A loop phenylalanine, with a proline beside it, sat between the strands and the helical face that made up this site on a Bacteroidota RelE/ParE family toxin, from a type II toxin-antitoxin system.

Target sequence: MNYIVELFPKARLELLEARLWYEEQQQGLGKRFKEEVFRKIDLIQNNPLHYPLKKGLREAQTEVFPYLIVYKVVKSRNMIVIVSIFHTSRHPKKKH

Starting minibinder, 63 residues: MEKAAKLLKRKLKEHPGLYEEIMSILDSLESEEEVYKAFASLMGISVEEYKELMAEIDAYLFN

Predicted complex (target, then binder):
Amino acid sequence: MNYIVELFPKARLELLEARLWYEEQQQGLGKRFKEEVFRKIDLIQNNPLHYPLKKGLREAQTEVFPYLIVYKVVKSRNMIVIVSIFHTSRHPKKKH
Amino acid sequence: MEKAAKLLKRKLKEHPGLYEEIMSILDSLESEEEVYKAFASLMGISVEEYKELMAEIDAYLFN
């Protein structure tokens, strides 16, 4: 239980932009979004191989917000890299 | 934070294919520091500048 989590720069921007967008829609909503994403990241950190492997990457879906957290486990380094965080309805081709 | 996000977005736009290049070598990287060095090198900035950029954005993300 010692995996280090590293967010790629793209994932950082995606999270930041989505958080800001939700906060503009309703006060406090961006904070709730961020909290759910980080709760899922904590679950990933505690059990990295739990979520489905698709095309070499793993996908963990948030529960209330329709987002996928795409990540890779670098087991030899005890590292989890968060590659992207994107809205599920905006990536229909990635379902294939 | 706004300045940092704009700069990062510009750097990513200036270096198309950065993501693909990093993913191609990811399994060979031995530590977080090597990940930082790889991104910094591909973005054309120093490792210290990269870390400062990420830290500024992270300060907002984690609060």
């Amino acid at each position: 239980m010692n995996y280090i989590v590293e967010l790629f720069p793209k994932a950082r921007l995606e999270l930041l932009e989505a958080r800001l967008w939700y906060e503009e829609q309703q006060q406090g909503l961006g904070k709730r979004f961020k909290e759910e994403v980080f709760r899922k990241i904590d679950l990933i950190q505690n059990n990295p191989l739990h979520y489905p492997l698709k095309k070499g990457l793993r996908e963990a879906q948030t529960e209330v917000f329709p987002y996928l957290i795409v990540y890779k486990v670098v087991k030899s380094r005890n590292m989890i890299v968060i590659v992207s965080i994107f809205h599920t309805s905006r990536h229909p081709k990635k379902k294939h | 934070m706004e300045k940092a996000a704009k700069l990062l977005k510009r750097k990513l736009k200036e270096h198309p294919g950065l993501y693909e290049e990093i993913m191609s070598i990811l399994d060979s990287l031995e530590s977080e520091e090597e990940v930082y060095k790889a991104f910094a090198s591909l973005m054309g900035i120093s490792v210290e500048e990269y870390k400062e950029l990420m830290a500024e954005i992270d300060a907002y993300l984690f609060n």

All structures and outcomes here were computed, and no affinity was measured.

The binder's second and third helices surrounded target F8 and P9 and reached onto the strands, while its fourth lay along target R12, L15, L16 and R19. Each step mutated the best design so far, called the reference.

Step 1 was A5K+L61W+N63D, for which predicted binding was weaker than the reference's. Binder K5 settled against target L13 and L16, while D63 stayed peripheral. The tryptophan reached target F33, K34 and F38 but gave up R12 and L16. It may have been too bulky for the leucine's place, though the three mutations could not be separated.

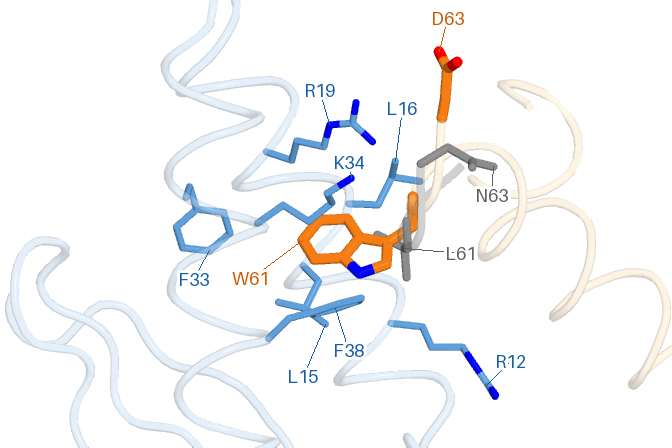
L61W and N63D near target R12, L16, R19 and F38, with old side chains gray, new ones orange and target residues blue. These views use one predicted model apiece and draw its polar contacts as dashes; the text follows the consensus of the predictions, so the two can differ.

With D27E+F39Y+I57V in step 2, modelled binding appeared diminished. Binder E27 gained a salt bridge to target K72, Y39 stayed on target F8 and P9, and V57 remained marginal. Binder M1, E30 and Y60 each lost some packing, which perhaps outweighed the new bridge.

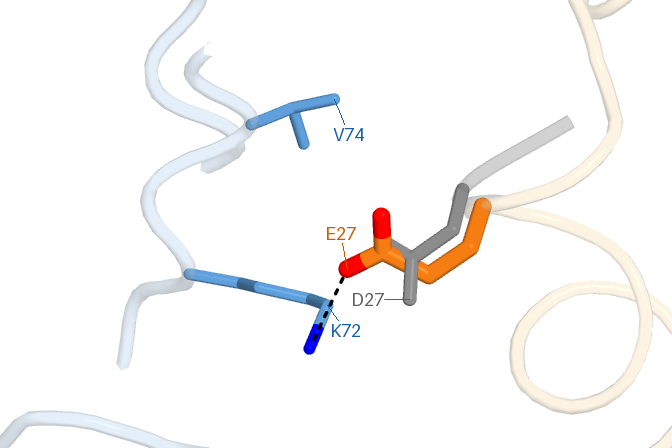
D27E beside target K72 and V74.

In step 3, E30R was predicted to leave the binder about as good as the reference, and was not kept. The loop glutamate had rested on target R77 and made a backbone hydrogen bond to it, whereas arginine only grazed it. That contact seemed to be worth little.

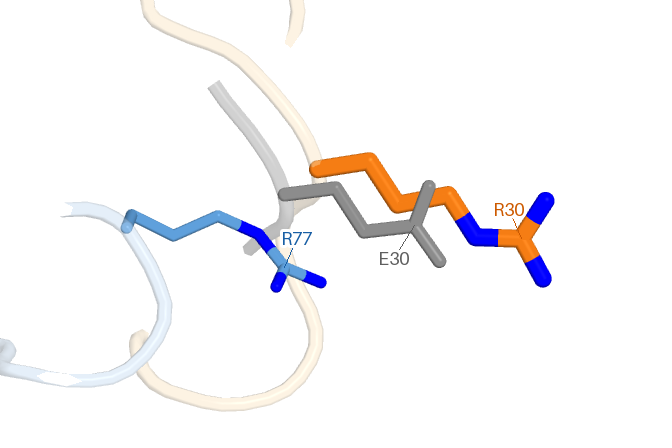
E30R beside target R77.

For Y50M, step 4, expected binding was far weaker. The tyrosine in the fourth helix had leaned on target P9, but methionine found no lasting partner. Binder L12, I22 and L26 also slipped off target P9, F8 and V81, respectively, suggesting that the ring supported the surrounding interface.

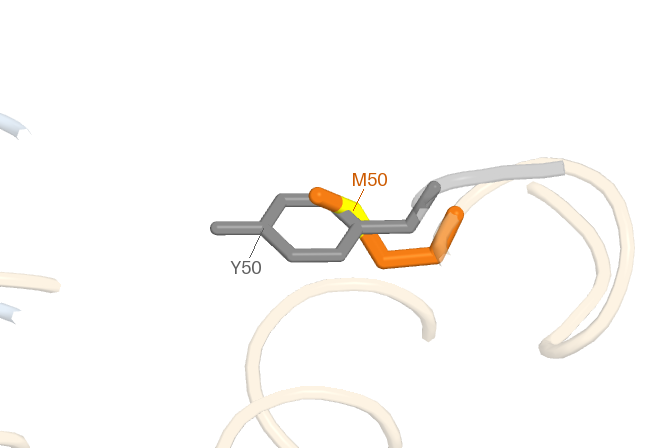
Y50M, with the old binder laid onto the new pose.

With E30D in step 5, computed binding appeared unaffected, and the reference stood. The shorter acid kept the contacts with target R77 and added a salt bridge, while binder L8 left target L13. A charge pair at an interface's edge competes with water, which may explain the lack of gain.

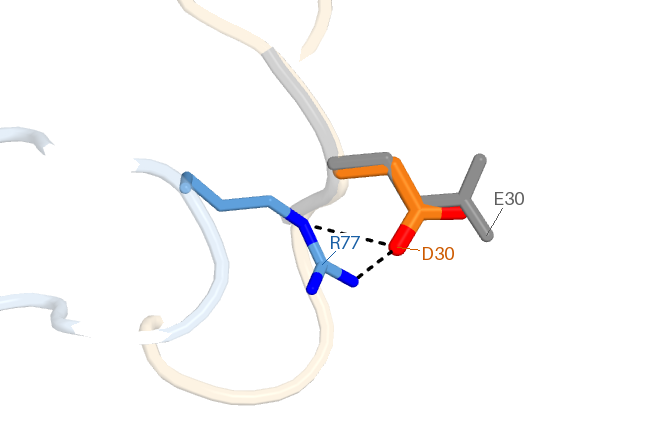
E30D beside target R77.

Step 6, M23R, was predicted to make a poorer binder. Arginine still lay against target F8 and V83 and added a hydrogen bond to the backbone of target H96, but binder Y19, L26 and E30 lost packing. A charge probably suited this greasy patch less well than methionine did.

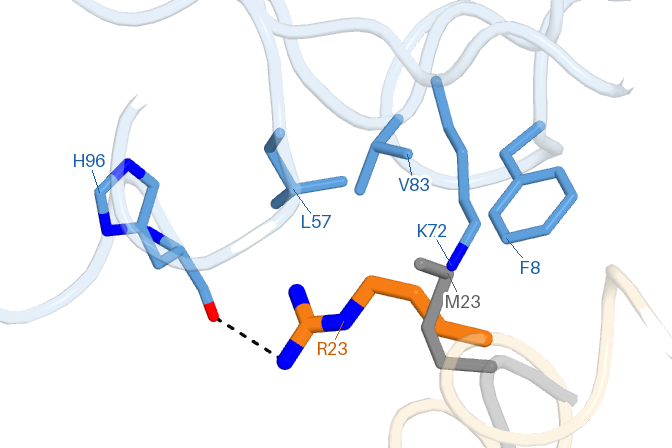
M23R among target F8, L57, K72, V83 and H96.

For L8S+E30A+F39N in step 7, expected binding was far weaker, and the binder could not be placed reliably. Binder L8 had covered target P9 and L13, and F39 had covered target F8 and P9. Since position 30 had tolerated other changes, trading these two hydrophobic side chains for small polar ones was the likelier cause.

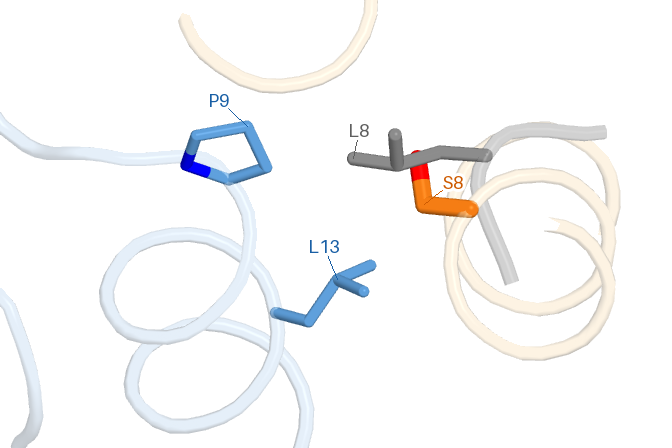
L8S near target P9 and L13.

With F39H in step 8, predicted binding appeared enhanced, and this became the reference. Histidine in the third helix met target F8 and P9 just as phenylalanine had, so the contacts did not explain the gain. A smaller, more polar ring may simply have fitted there better.

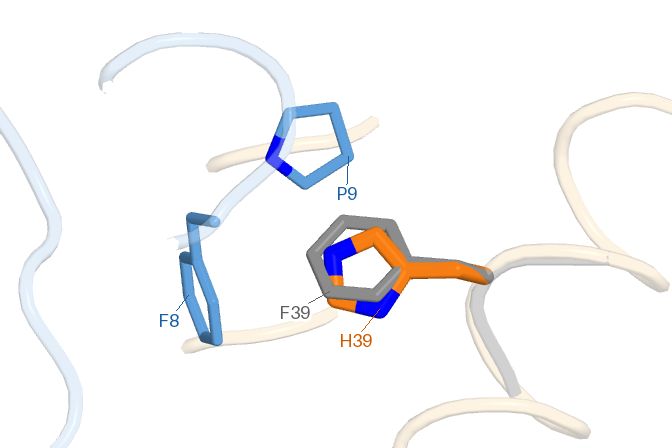
F39H against target F8 and P9.

Against that reference, Y50F in step 9 was predicted to give a poorer binder. The ring stayed on target P9, though binder L12 lost that proline and M23 picked up target K72. Taken with the larger loss for methionine, this suggested that both the tyrosine's ring and its hydroxyl mattered.

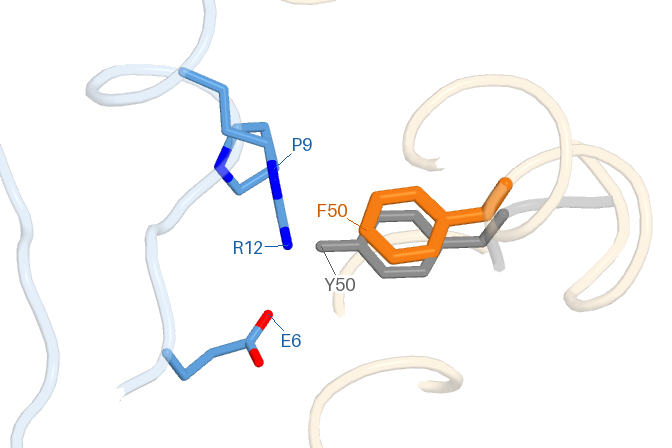
Y50F near target E6, P9 and R12.

For I22F, step 10, computed binding was weaker than the reference's. Either side chain touched target F8 from the second helix, but with phenylalanine, binder L26 came off F8 and binder E30 no longer rested on target R77. The larger ring may have crowded its neighbor a turn away.

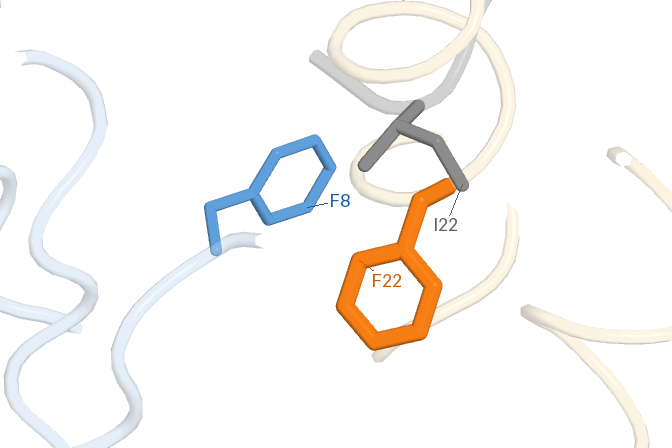
I22F beside target F8.

With E30I+D58L+Y60G in step 11, modelled binding appeared greatly diminished, and no trustworthy complex emerged. Binder D58 had formed a salt bridge with target R12, and Y60 had covered target L16 and L20. Leucine cannot pair with a charge, and glycine offers no side chain and tends to loosen helices. Either could have contributed, as could the loop change beside target R77.

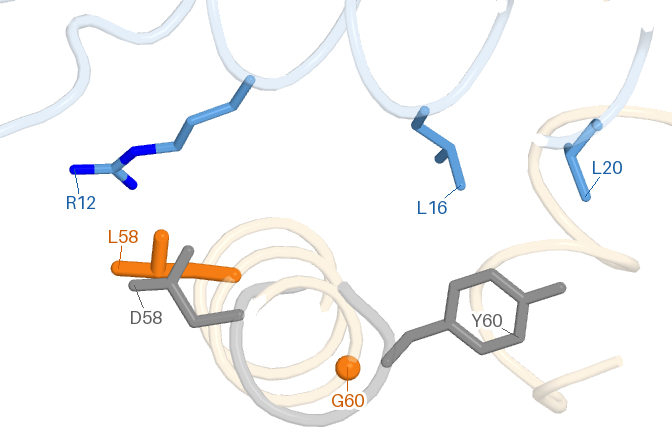
Y60G and D58L near target R12, L16 and L20.

In step 12, E32Q+Y36R was predicted to make a better binder, and both mutations were carried forward. Binder E32 had sat close to the like charge of target E6, which binder Y36 scarcely reached. Now Q32 hydrogen-bonded to target E6 and the backbone of V5 while staying on I4, and R36 formed a salt bridge with E6. Replacing repulsion with complementary partners along this strand plausibly explained the gain, though neither mutation was tested alone.

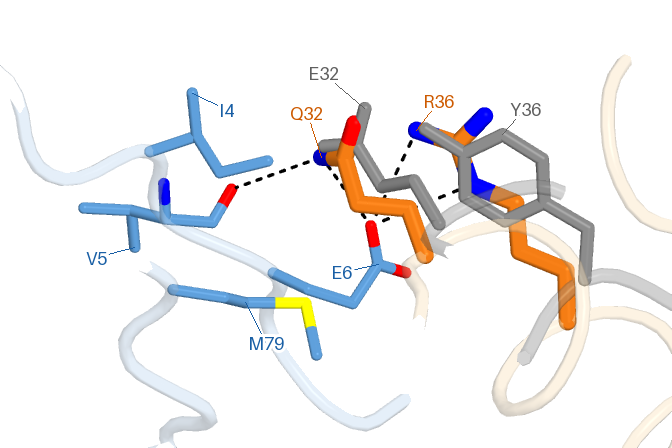
E32Q and Y36R beside target I4, V5, E6 and M79.

For K37E in step 13, expected binding was on par with the reference's, so the lysine stayed. Neither side chain at this third-helix position engaged the target consistently, which presumably made the charge reversal immaterial.

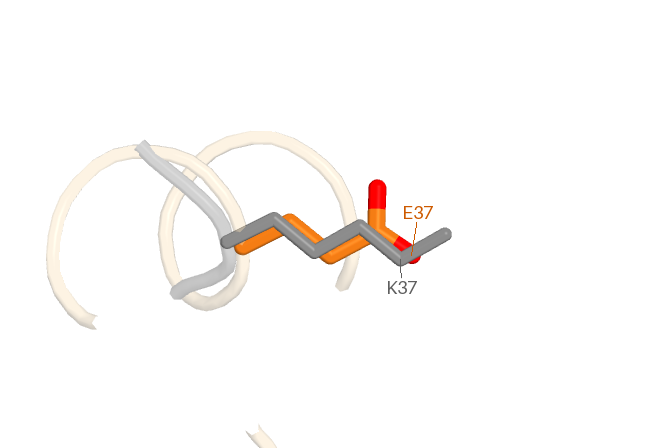
K37E on the binder.

With Y19T+Y60E+L61I in step 14, computed binding appeared enhanced, making this the reference. Binder T19 kept target F8 and K10 but released V83, and E60 retained only target L16 of the tyrosine's partners. Binder I61 added target K34 and F38 while holding R12, L15, L16 and the backbone hydrogen bond to R19. Unlike the earlier tryptophan, it extended the leucine's contacts without sacrificing any, an appealing explanation that these combined mutations could not establish.

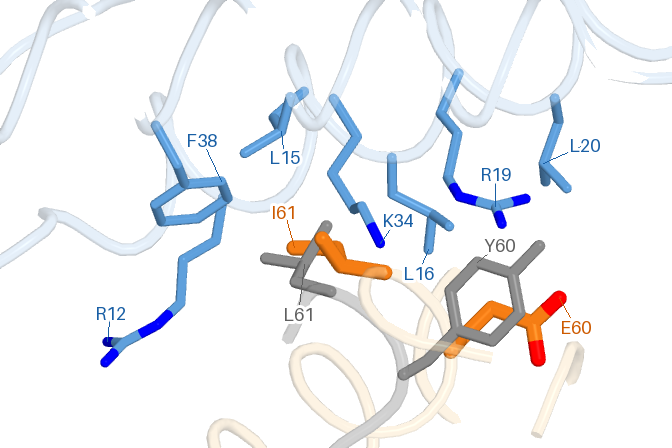
L61I and Y60E among target R12, L15, L16, R19, K34 and F38.

Step 15, S31F, was predicted to leave a far poorer binder, with no dependable placement on the target. The loop serine had only brushed target M79, so lost contacts hardly explained it. Serine just ahead of a helix often caps it, and a bulky ring may have disturbed that turn.

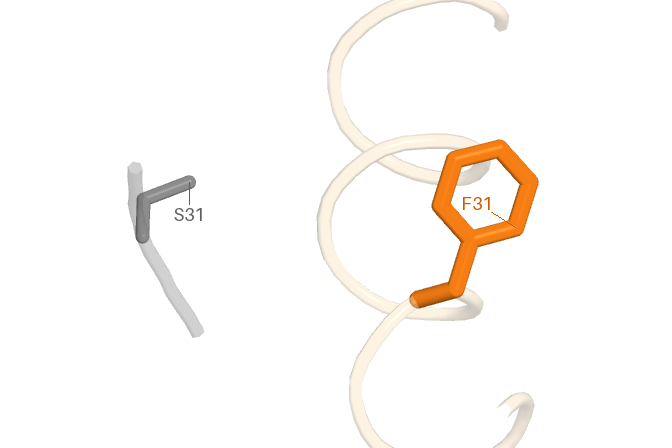
S31F, with the variant laid onto the earlier design's pose.

For L8V+L29D+E60W in step 16, expected binding was weaker than the reference's. Binder D29 gained a hydrogen bond to target S76 and a salt bridge to R77. However, V8 fell short of target P9, W60 still touched only target L16, and binder L26, V35 and I57 lost hydrophobic contacts. The polar gains apparently did not repay the lost packing.

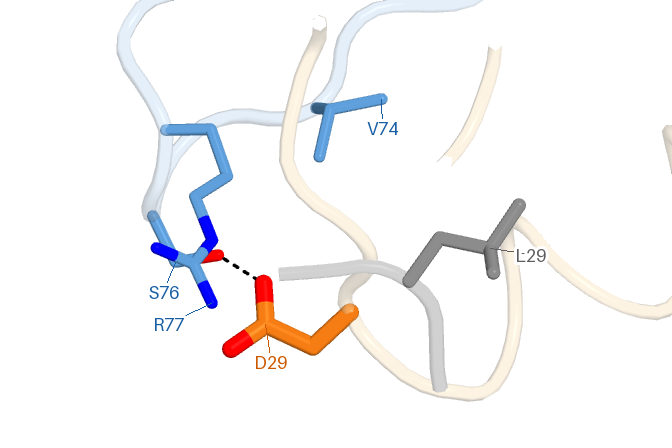
L29D near target V74, S76 and R77, with the old binder laid onto the new pose.

The best design was the one from step 14, carrying Y19T+E32Q+Y36R+F39H+Y60E+L61I. Its interface was confidently modelled, and its predicted binding was far better than the starting design's.

Final sequence: MEKAAKLLKRKLKEHPGLTEEIMSILDSLESQEEVRKAHASLMGISVEEYKELMAEIDAEIFN

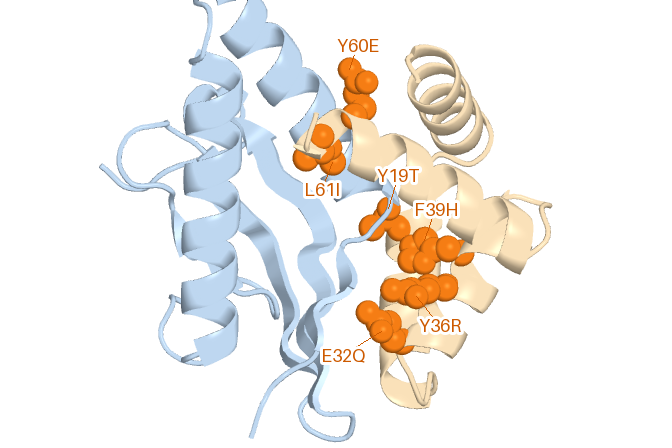
The final complex, with the target pale blue, the binder pale orange and side chains that differ from the start as orange spheres.

Overall, the predictions favored a snug collar around target F8 and P9: leucine at binder position 8, isoleucine at 22, methionine at 23, histidine at 39 and tyrosine at 50. Opposite target E6, they favored a neutral hydrogen-bonding side chain at 32 together with a positive one at 36. Along the target's helical face, the preferred design kept an acid at 58 for R12 and a medium-sized branched hydrophobe at 61 spanning L15, L16 and F38.

They disfavored stripping hydrophobic side chains from that collar, placing a charge at binder position 23, or putting a large ring at 22 or 31. Positions 30 and 37 tolerated charge reversal, and none of the mutations that formed their own salt bridge to target K72 or R77 came with a predicted gain.